# Nanobody designs against a PqqD family protein

The target is a PqqD family protein from Phyllobacteriaceae.

Target sequence: MESNKYECVYRLANKDVASEEFDGEFVVLDLNNGRYYSMDGSAAIVWKALTEGSSPNHLAAACEDAGHFVPETIYGFCDQLESYGLLVPTTDRSDIALPLALAQAIRSKQLPPETTMFDDLAELMMADPIHEVDEAEGWPVRKPVPNGAAD

Starting nanobody, numbered sequentially along the chain: QVQLVESGGGLVQPGGSLRLSCAASGFILLILEWAWFRQAPGKEREGVSWLNGEDGSTTYVDSVKDRFTISRHNANNTVYLQMNMLKPEDTAIYYCAARILVPAGRGVTSEHYWGQGTQVTVSS

Predicted complex (target, then binder):
């Protein structure tokens, strides 16, 4: 009977998923698979609301009569975040109403939520290590990678 | 932006101990490496110790091995350098450095950051 995950609190899927907000946008790292995700616009608002304890139902309700996209778009995006292994529903029902500022923000967004996925995190994490220093550049500076695998 | 701040330097007698701290603040996604460097009067800056942020493994130069210990506290983005059995030759400005994954535009980048340095003086 109560199988609706969309009324529940969501949390980061595990300790190897990390998130940081800057300028109203989010970057989310998944250290499990070397991917990271950029979220802006309505995606950033959904991410913030979910990580602060509001449910997908709270977001969908905010969009229902005054938003620019249908509630099913919210649910689909939440499912996508779960399928990427970024968020998971808990068994706890959410009692945290969507903050007014976030409700107003999501209603104002014309584009539905989406992420931009990047799969080069492992390369970024290994690039330019401190212990490799070019004497000509001083410290700490990494030598440029040779072009085209050194021709 | 990201800032590293060292503390714990000072004057100590030969054979004594000091513990340096370095705290990182700002928009930090992940700290990939920590390092301590030092520069003695009239010498080039040299690395002292490194700590891999991913697996916690450590490396030291031979001159400080078994006397210095690098460690970290992830919850507060802080690295430490415990310096024991200090010698006059350890007198230097000590610098904290880190390689940190930070937001950049719509993606991420790794950048190197340096602290301001803290003076360690081992009295002769």

All structures and changes in binding described here are computed predictions, not measurements.

## Arg99→Glu

The Arg99→Glu variant is predicted to be a far weaker binder than the starting design, which remains the baseline. In the binder's CDR3, Arg99 hydrogen-bonds to the backbone of target Met125 and Ala127 and lies against Asp128, Pro129 and Ile130. With glutamate, no reliable complex emerges. A carboxylate cannot donate hydrogen bonds to backbone carbonyls, and its charge probably sits poorly near Asp128.

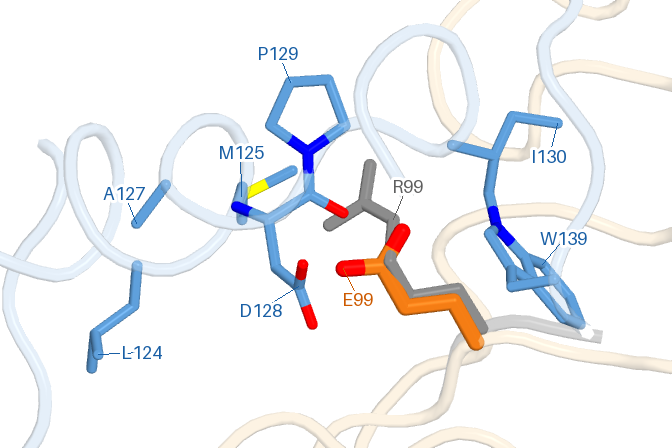
Arg99→Glu beside target Met125 and Ala127 through Ile130, with the old side chain gray, the new one orange and target residues blue. Here and below, any dashes link polar atoms that lie close in one sampled model; the text goes by what most predictions agree on, which may be fewer bonds.

## Arg106→Lys

The computed outcome for Arg106→Lys, relative to the baseline, is a wash. In a shifted pose, this CDR3 residue keeps its backbone hydrogen bond to target Ser38 and its salt bridge with Asp40, but loses a hydrogen bond to Thr116. That bond appears dispensable when the other two interactions survive. Arg106 stays.

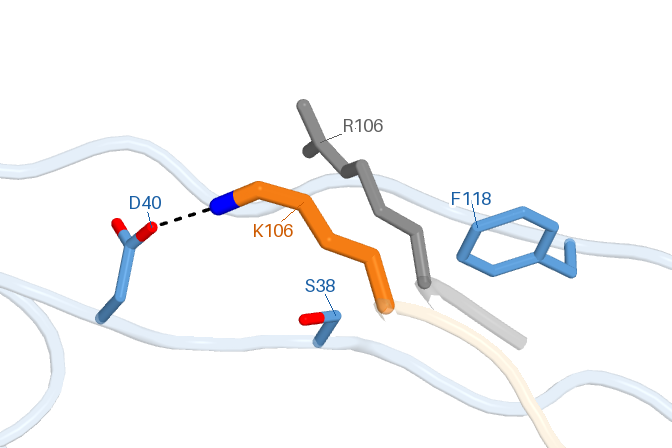
Arg106→Lys near target Ser38, Asp40 and Phe118, with the old binder laid onto the new pose.

## Phe27→Val

In the Phe27→Val variant, the modelled interaction with the target is preserved. Both side chains rest against target Phe22 from CDR1, suggesting that this contact does not require an aromatic ring. The baseline is unchanged.

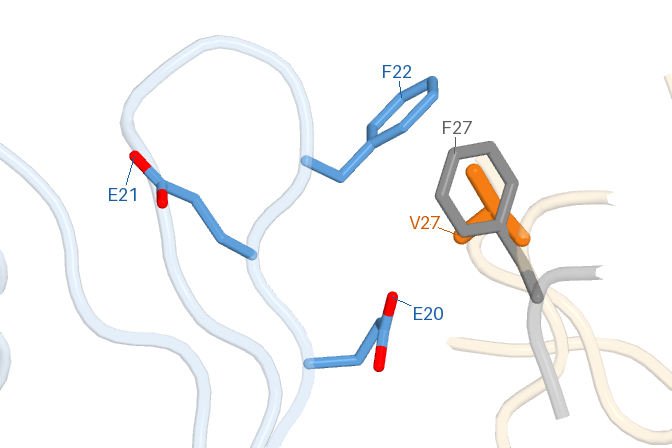
Phe27→Val near target Glu20, Glu21 and Phe22.

## Leu29→Val

For Leu29→Val, the prediction is a gain of affinity, and this design becomes the baseline. The binder's Leu29, in CDR1, contacts the target's strand residues Glu20, Val27 and Leu29. Valine keeps the contact with target Leu29 and trades the others for Phe22.

The shorter, branched side chain may fit this largely hydrophobic surface better. However, the pose shifts, costing binder Leu30 its contact with target Leu31 and binder Arg106 its salt bridge with Asp40, so the contacts only partly explain the gain.

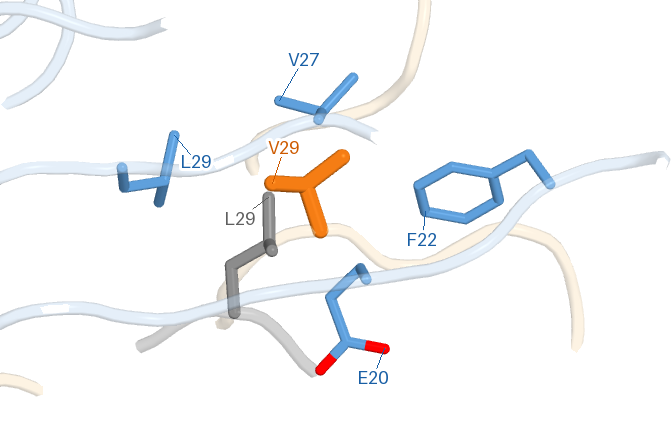
Leu29→Val among target Glu20, Phe22, Val27 and Leu29.

## Ile28→Val

According to the prediction, Ile28→Val makes the binder no better or worse at holding the target. Either CDR1 side chain only grazes target Glu20 and Phe22, so removing one carbon changes little locally. Binder Ala35 loses contact with target Ile130 without evident cost. Ile28 is retained.

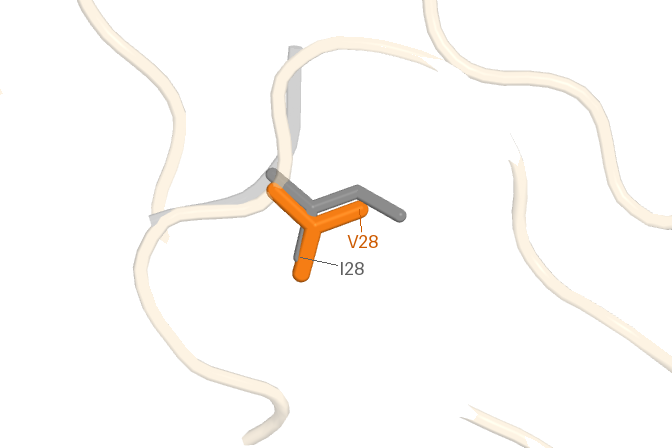
Ile28→Val, with no target residue close enough to be drawn.

## Gly107→Glu

The Gly107→Glu variant is expected to be a stronger binder than the baseline, and replaces it. Glycine at this CDR3 position makes only marginal contact with target Tyr36 and Phe118, whereas glutamate lies against Phe118. The neighbouring Arg106 regains its salt bridge with target Asp40, while binder Ala35 loses contact with Ile130.

The gain plausibly comes from covering an aromatic surface and steadying the loop. Glutamate forms no salt bridge itself, so its charge may not be the cause.

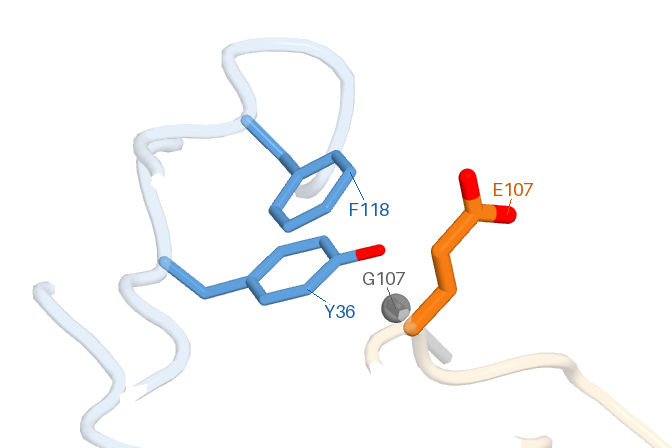
Gly107→Glu beside target Tyr36 and Phe118.

## Arg99→His

Against the baseline, the modelled outcome for Arg99→His is a loss, and the swap is dropped. Histidine keeps the hydrogen bond to the backbone of target Ala127 and the contact with Ile130, but no longer engages Met125 or Pro129. Binder Glu33 also loses Pro129, although Ala35 recovers Ile130. Histidine probably lacks the reach and the multiple donors that let arginine span this segment.

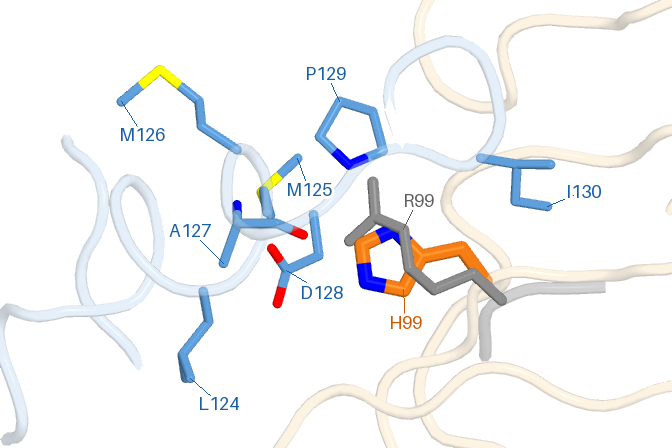
Arg99→His along target Leu124 through Ile130.

## Trp50→Lys

With Trp50→Lys, the interaction with the target is predicted to hold steady. In the baseline, this CDR2 tryptophan contacts target His131 and Trp139. Lysine merely brushes Ile130, which binder Ala35 touches again. The tryptophan's contacts seem to contribute little, but the swap offers no advantage and is not adopted.

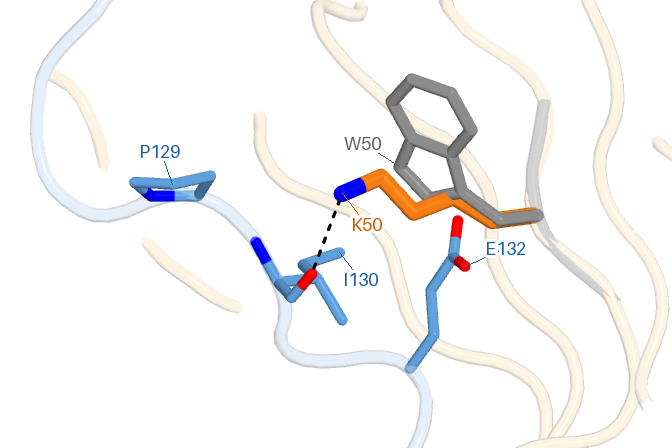
Trp50→Lys near target Pro129, Ile130 and Glu132, with the old binder laid onto the new pose.

## Arg99→Ser

The predicted outcome for Arg99→Ser is a loss of affinity, so arginine stays. Serine makes neither hydrogen bond to the target backbone and only skims Asp128 and Ile130. The pose shifts, and binder Glu33 loses target Pro129. New contacts from binder Arg45 and Tyr95 to target Trp139 do not compensate. Like glutamate and histidine, serine appears unable to replace a long, positively charged donor.

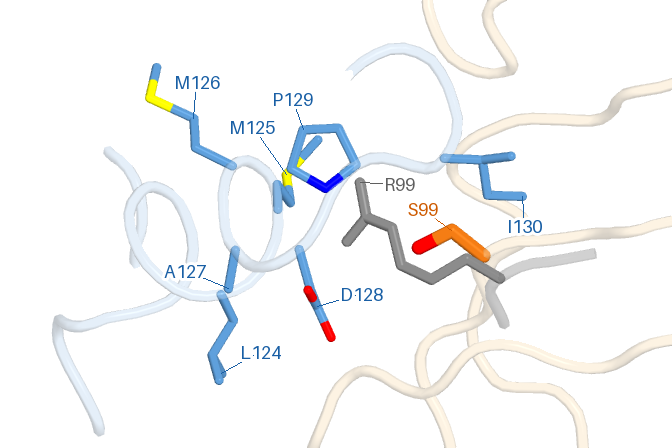
Arg99→Ser along target Leu124 through Ile130.

## Phe27→Arg

By the prediction, Phe27→Arg makes the binder better at holding the target, and it is carried into the baseline. Arginine keeps the contact with target Phe22 and adds a salt bridge with the adjacent Asp23. Binder Ala35 also regains Ile130. Since phenylalanine and valine both touch Phe22 and fare alike, the added charge pair is the likeliest source of the gain.

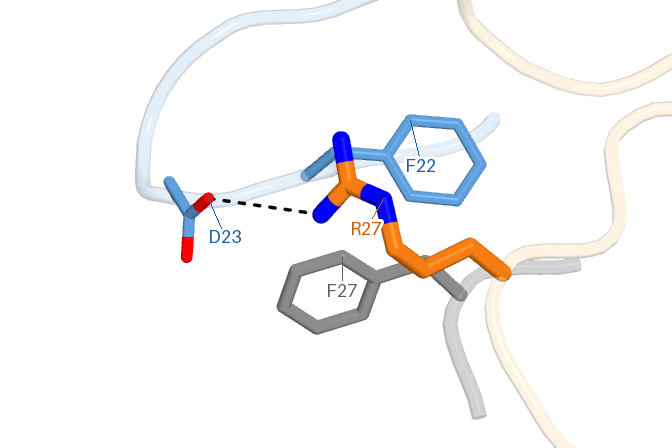
Phe27→Arg beside target Phe22 and Asp23.

## Glu54→Tyr

The Glu54→Tyr variant is computed to bind about as well as the baseline and is not kept. Glutamate, in CDR2, sits at the fringe of target Met125, while tyrosine lies against both Met125 and Leu31. The pose shifts, and binder Trp50 exchanges target Ile130 for Pro140. The added hydrophobic contact brings no net benefit.

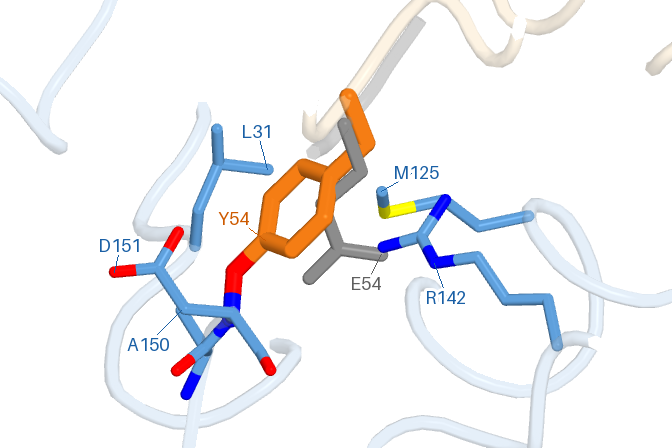
Glu54→Tyr near target Leu31, Met125 and Arg142.

## Ile28→His

For Ile28→His, the computed outcome is a large loss relative to the baseline, which stands. Isoleucine scarcely meets target Glu20 and Phe22, yet the histidine variant yields no dependable binding pose. The contacts do not explain this. Because valine is tolerated, one possibility is that a branched aliphatic residue here supports the shape of CDR1.

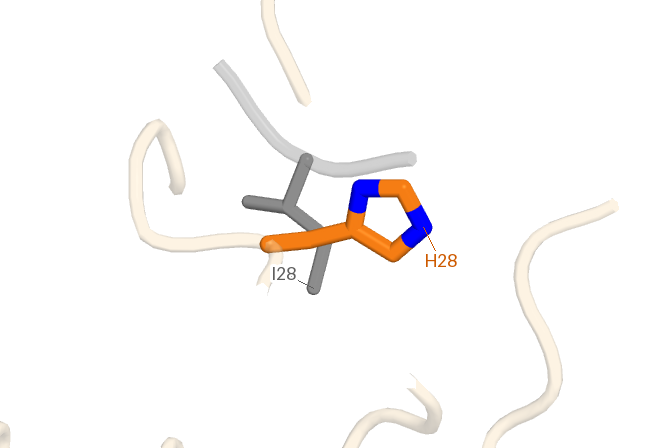
Ile28→His with the variant laid onto the earlier design's pose and no target residue close enough to be drawn.

## Ser110→Val

In the Ser110→Val variant, the predicted interaction is essentially unchanged, and serine is retained. This CDR3 serine lies at the edge of target Leu124 and Ala127, whereas valine makes fuller contact with Leu124. In the shifted pose, binder Leu101 picks up target Leu29 and Leu124, and binder Arg45 meets Trp139. Why these extra contacts bring no gain is unclear.

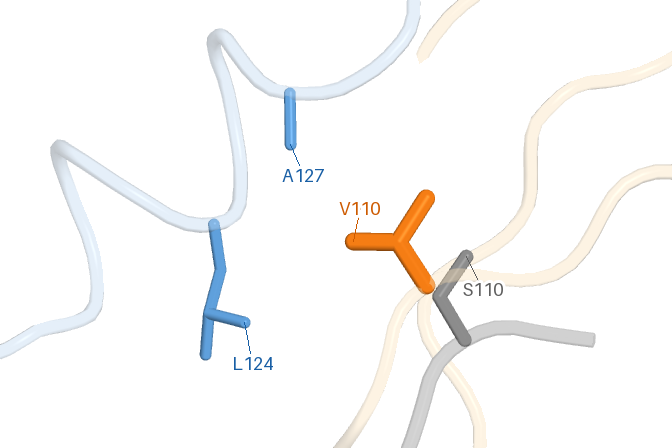
Ser110→Val beside target Leu124 and Ala127.

## Glu54→Arg

For Glu54→Arg, the prediction is no appreciable change in affinity. Arginine contacts target Leu31 in place of glutamate's faint contact with Met125, and binder Trp50 loses Ile130. Acidic, aromatic and basic residues all fare alike here, suggesting a permissive position. The baseline keeps Glu54.

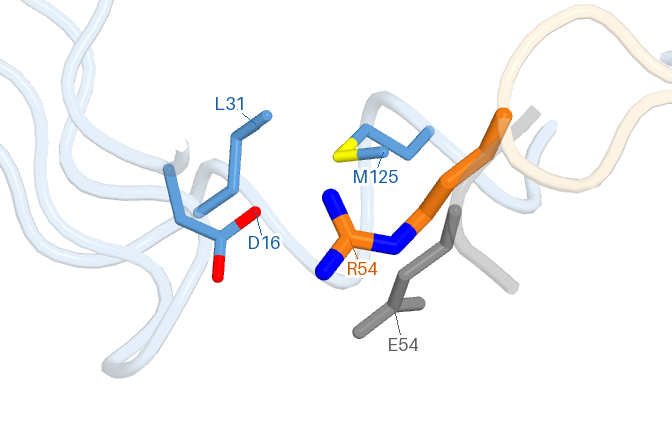
Glu54→Arg near target Asp16, Leu31 and Met125.

## Glu107→Pro

The prediction is that Glu107→Pro leaves the binder worse at holding the target, so glutamate stays. Proline keeps the contact with target Phe118 and adds Tyr36, and binder Leu101 gains Leu124. However, the pose shifts and binder Arg106 loses its bonds to target Ser38, Asp40 and Thr116. Proline's constrained backbone probably pulls its neighbour out of position, outweighing the extra packing.

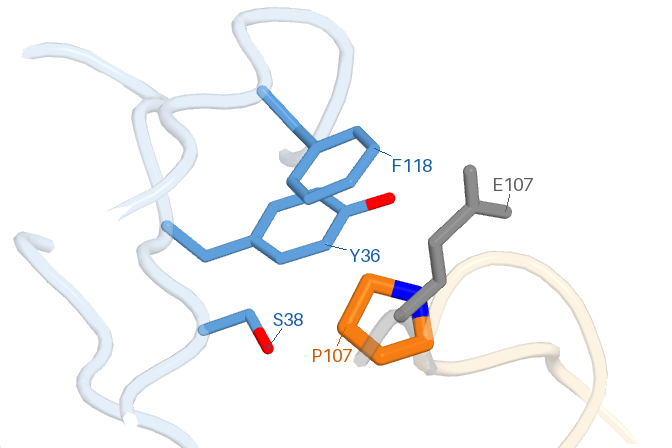
Glu107→Pro beside target Tyr36, Ser38 and Phe118.

## Phe27→Arg, Leu29→Val and Gly107→Glu combined

The best design carries these three swaps. It is predicted to bind far better than the starting nanobody, and its interface is modelled with confidence.

Final sequence: QVQLVESGGGLVQPGGSLRLSCAASGRIVLILEWAWFRQAPGKEREGVSWLNGEDGSTTYVDSVKDRFTISRHNANNTVYLQMNMLKPEDTAIYYCAARILVPAGREVTSEHYWGQGTQVTVSS

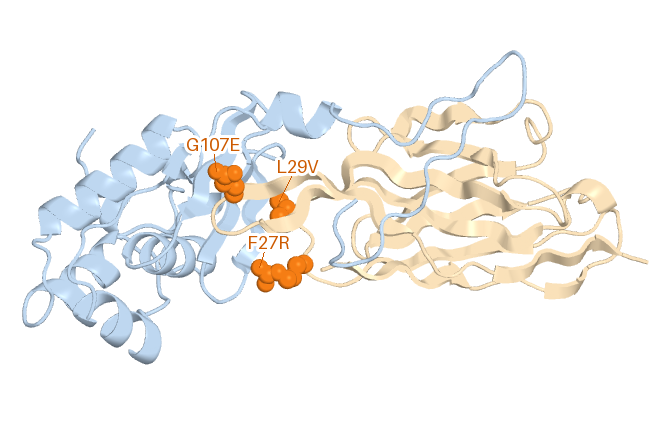
The whole final complex, with the target pale blue, the binder pale orange and the side chains that differ from the start as orange spheres.

## What the predictions favor

In CDR3, the predictions favor arginine at binder position 99, bonded to the backbone of target Met125 and Ala127. They also favor a basic residue at 106, facing target Asp40 and keeping its backbone bond to Ser38, with glutamate at 107 against Phe118.

In CDR1, they favor arginine at 27 to engage both target Phe22 and Asp23, and valine at 29 against target Phe22 and Leu29. Position 28 accepts isoleucine or valine.

The final model also surrounds target Ile130 with binder Glu33, Ala35, Phe37 and His112, and places binder Val108 against target Val27 and Tyr36, although no swap tests these positions. Binder positions 50, 54 and 110 tolerate the swaps tried without benefiting.

The predictions argue against glutamate, histidine or serine at 99, histidine at 28 and proline at 107. Extra hydrophobic contact alone does not reliably improve predicted binding, and is disfavored where it costs the polar bonds of CDR3.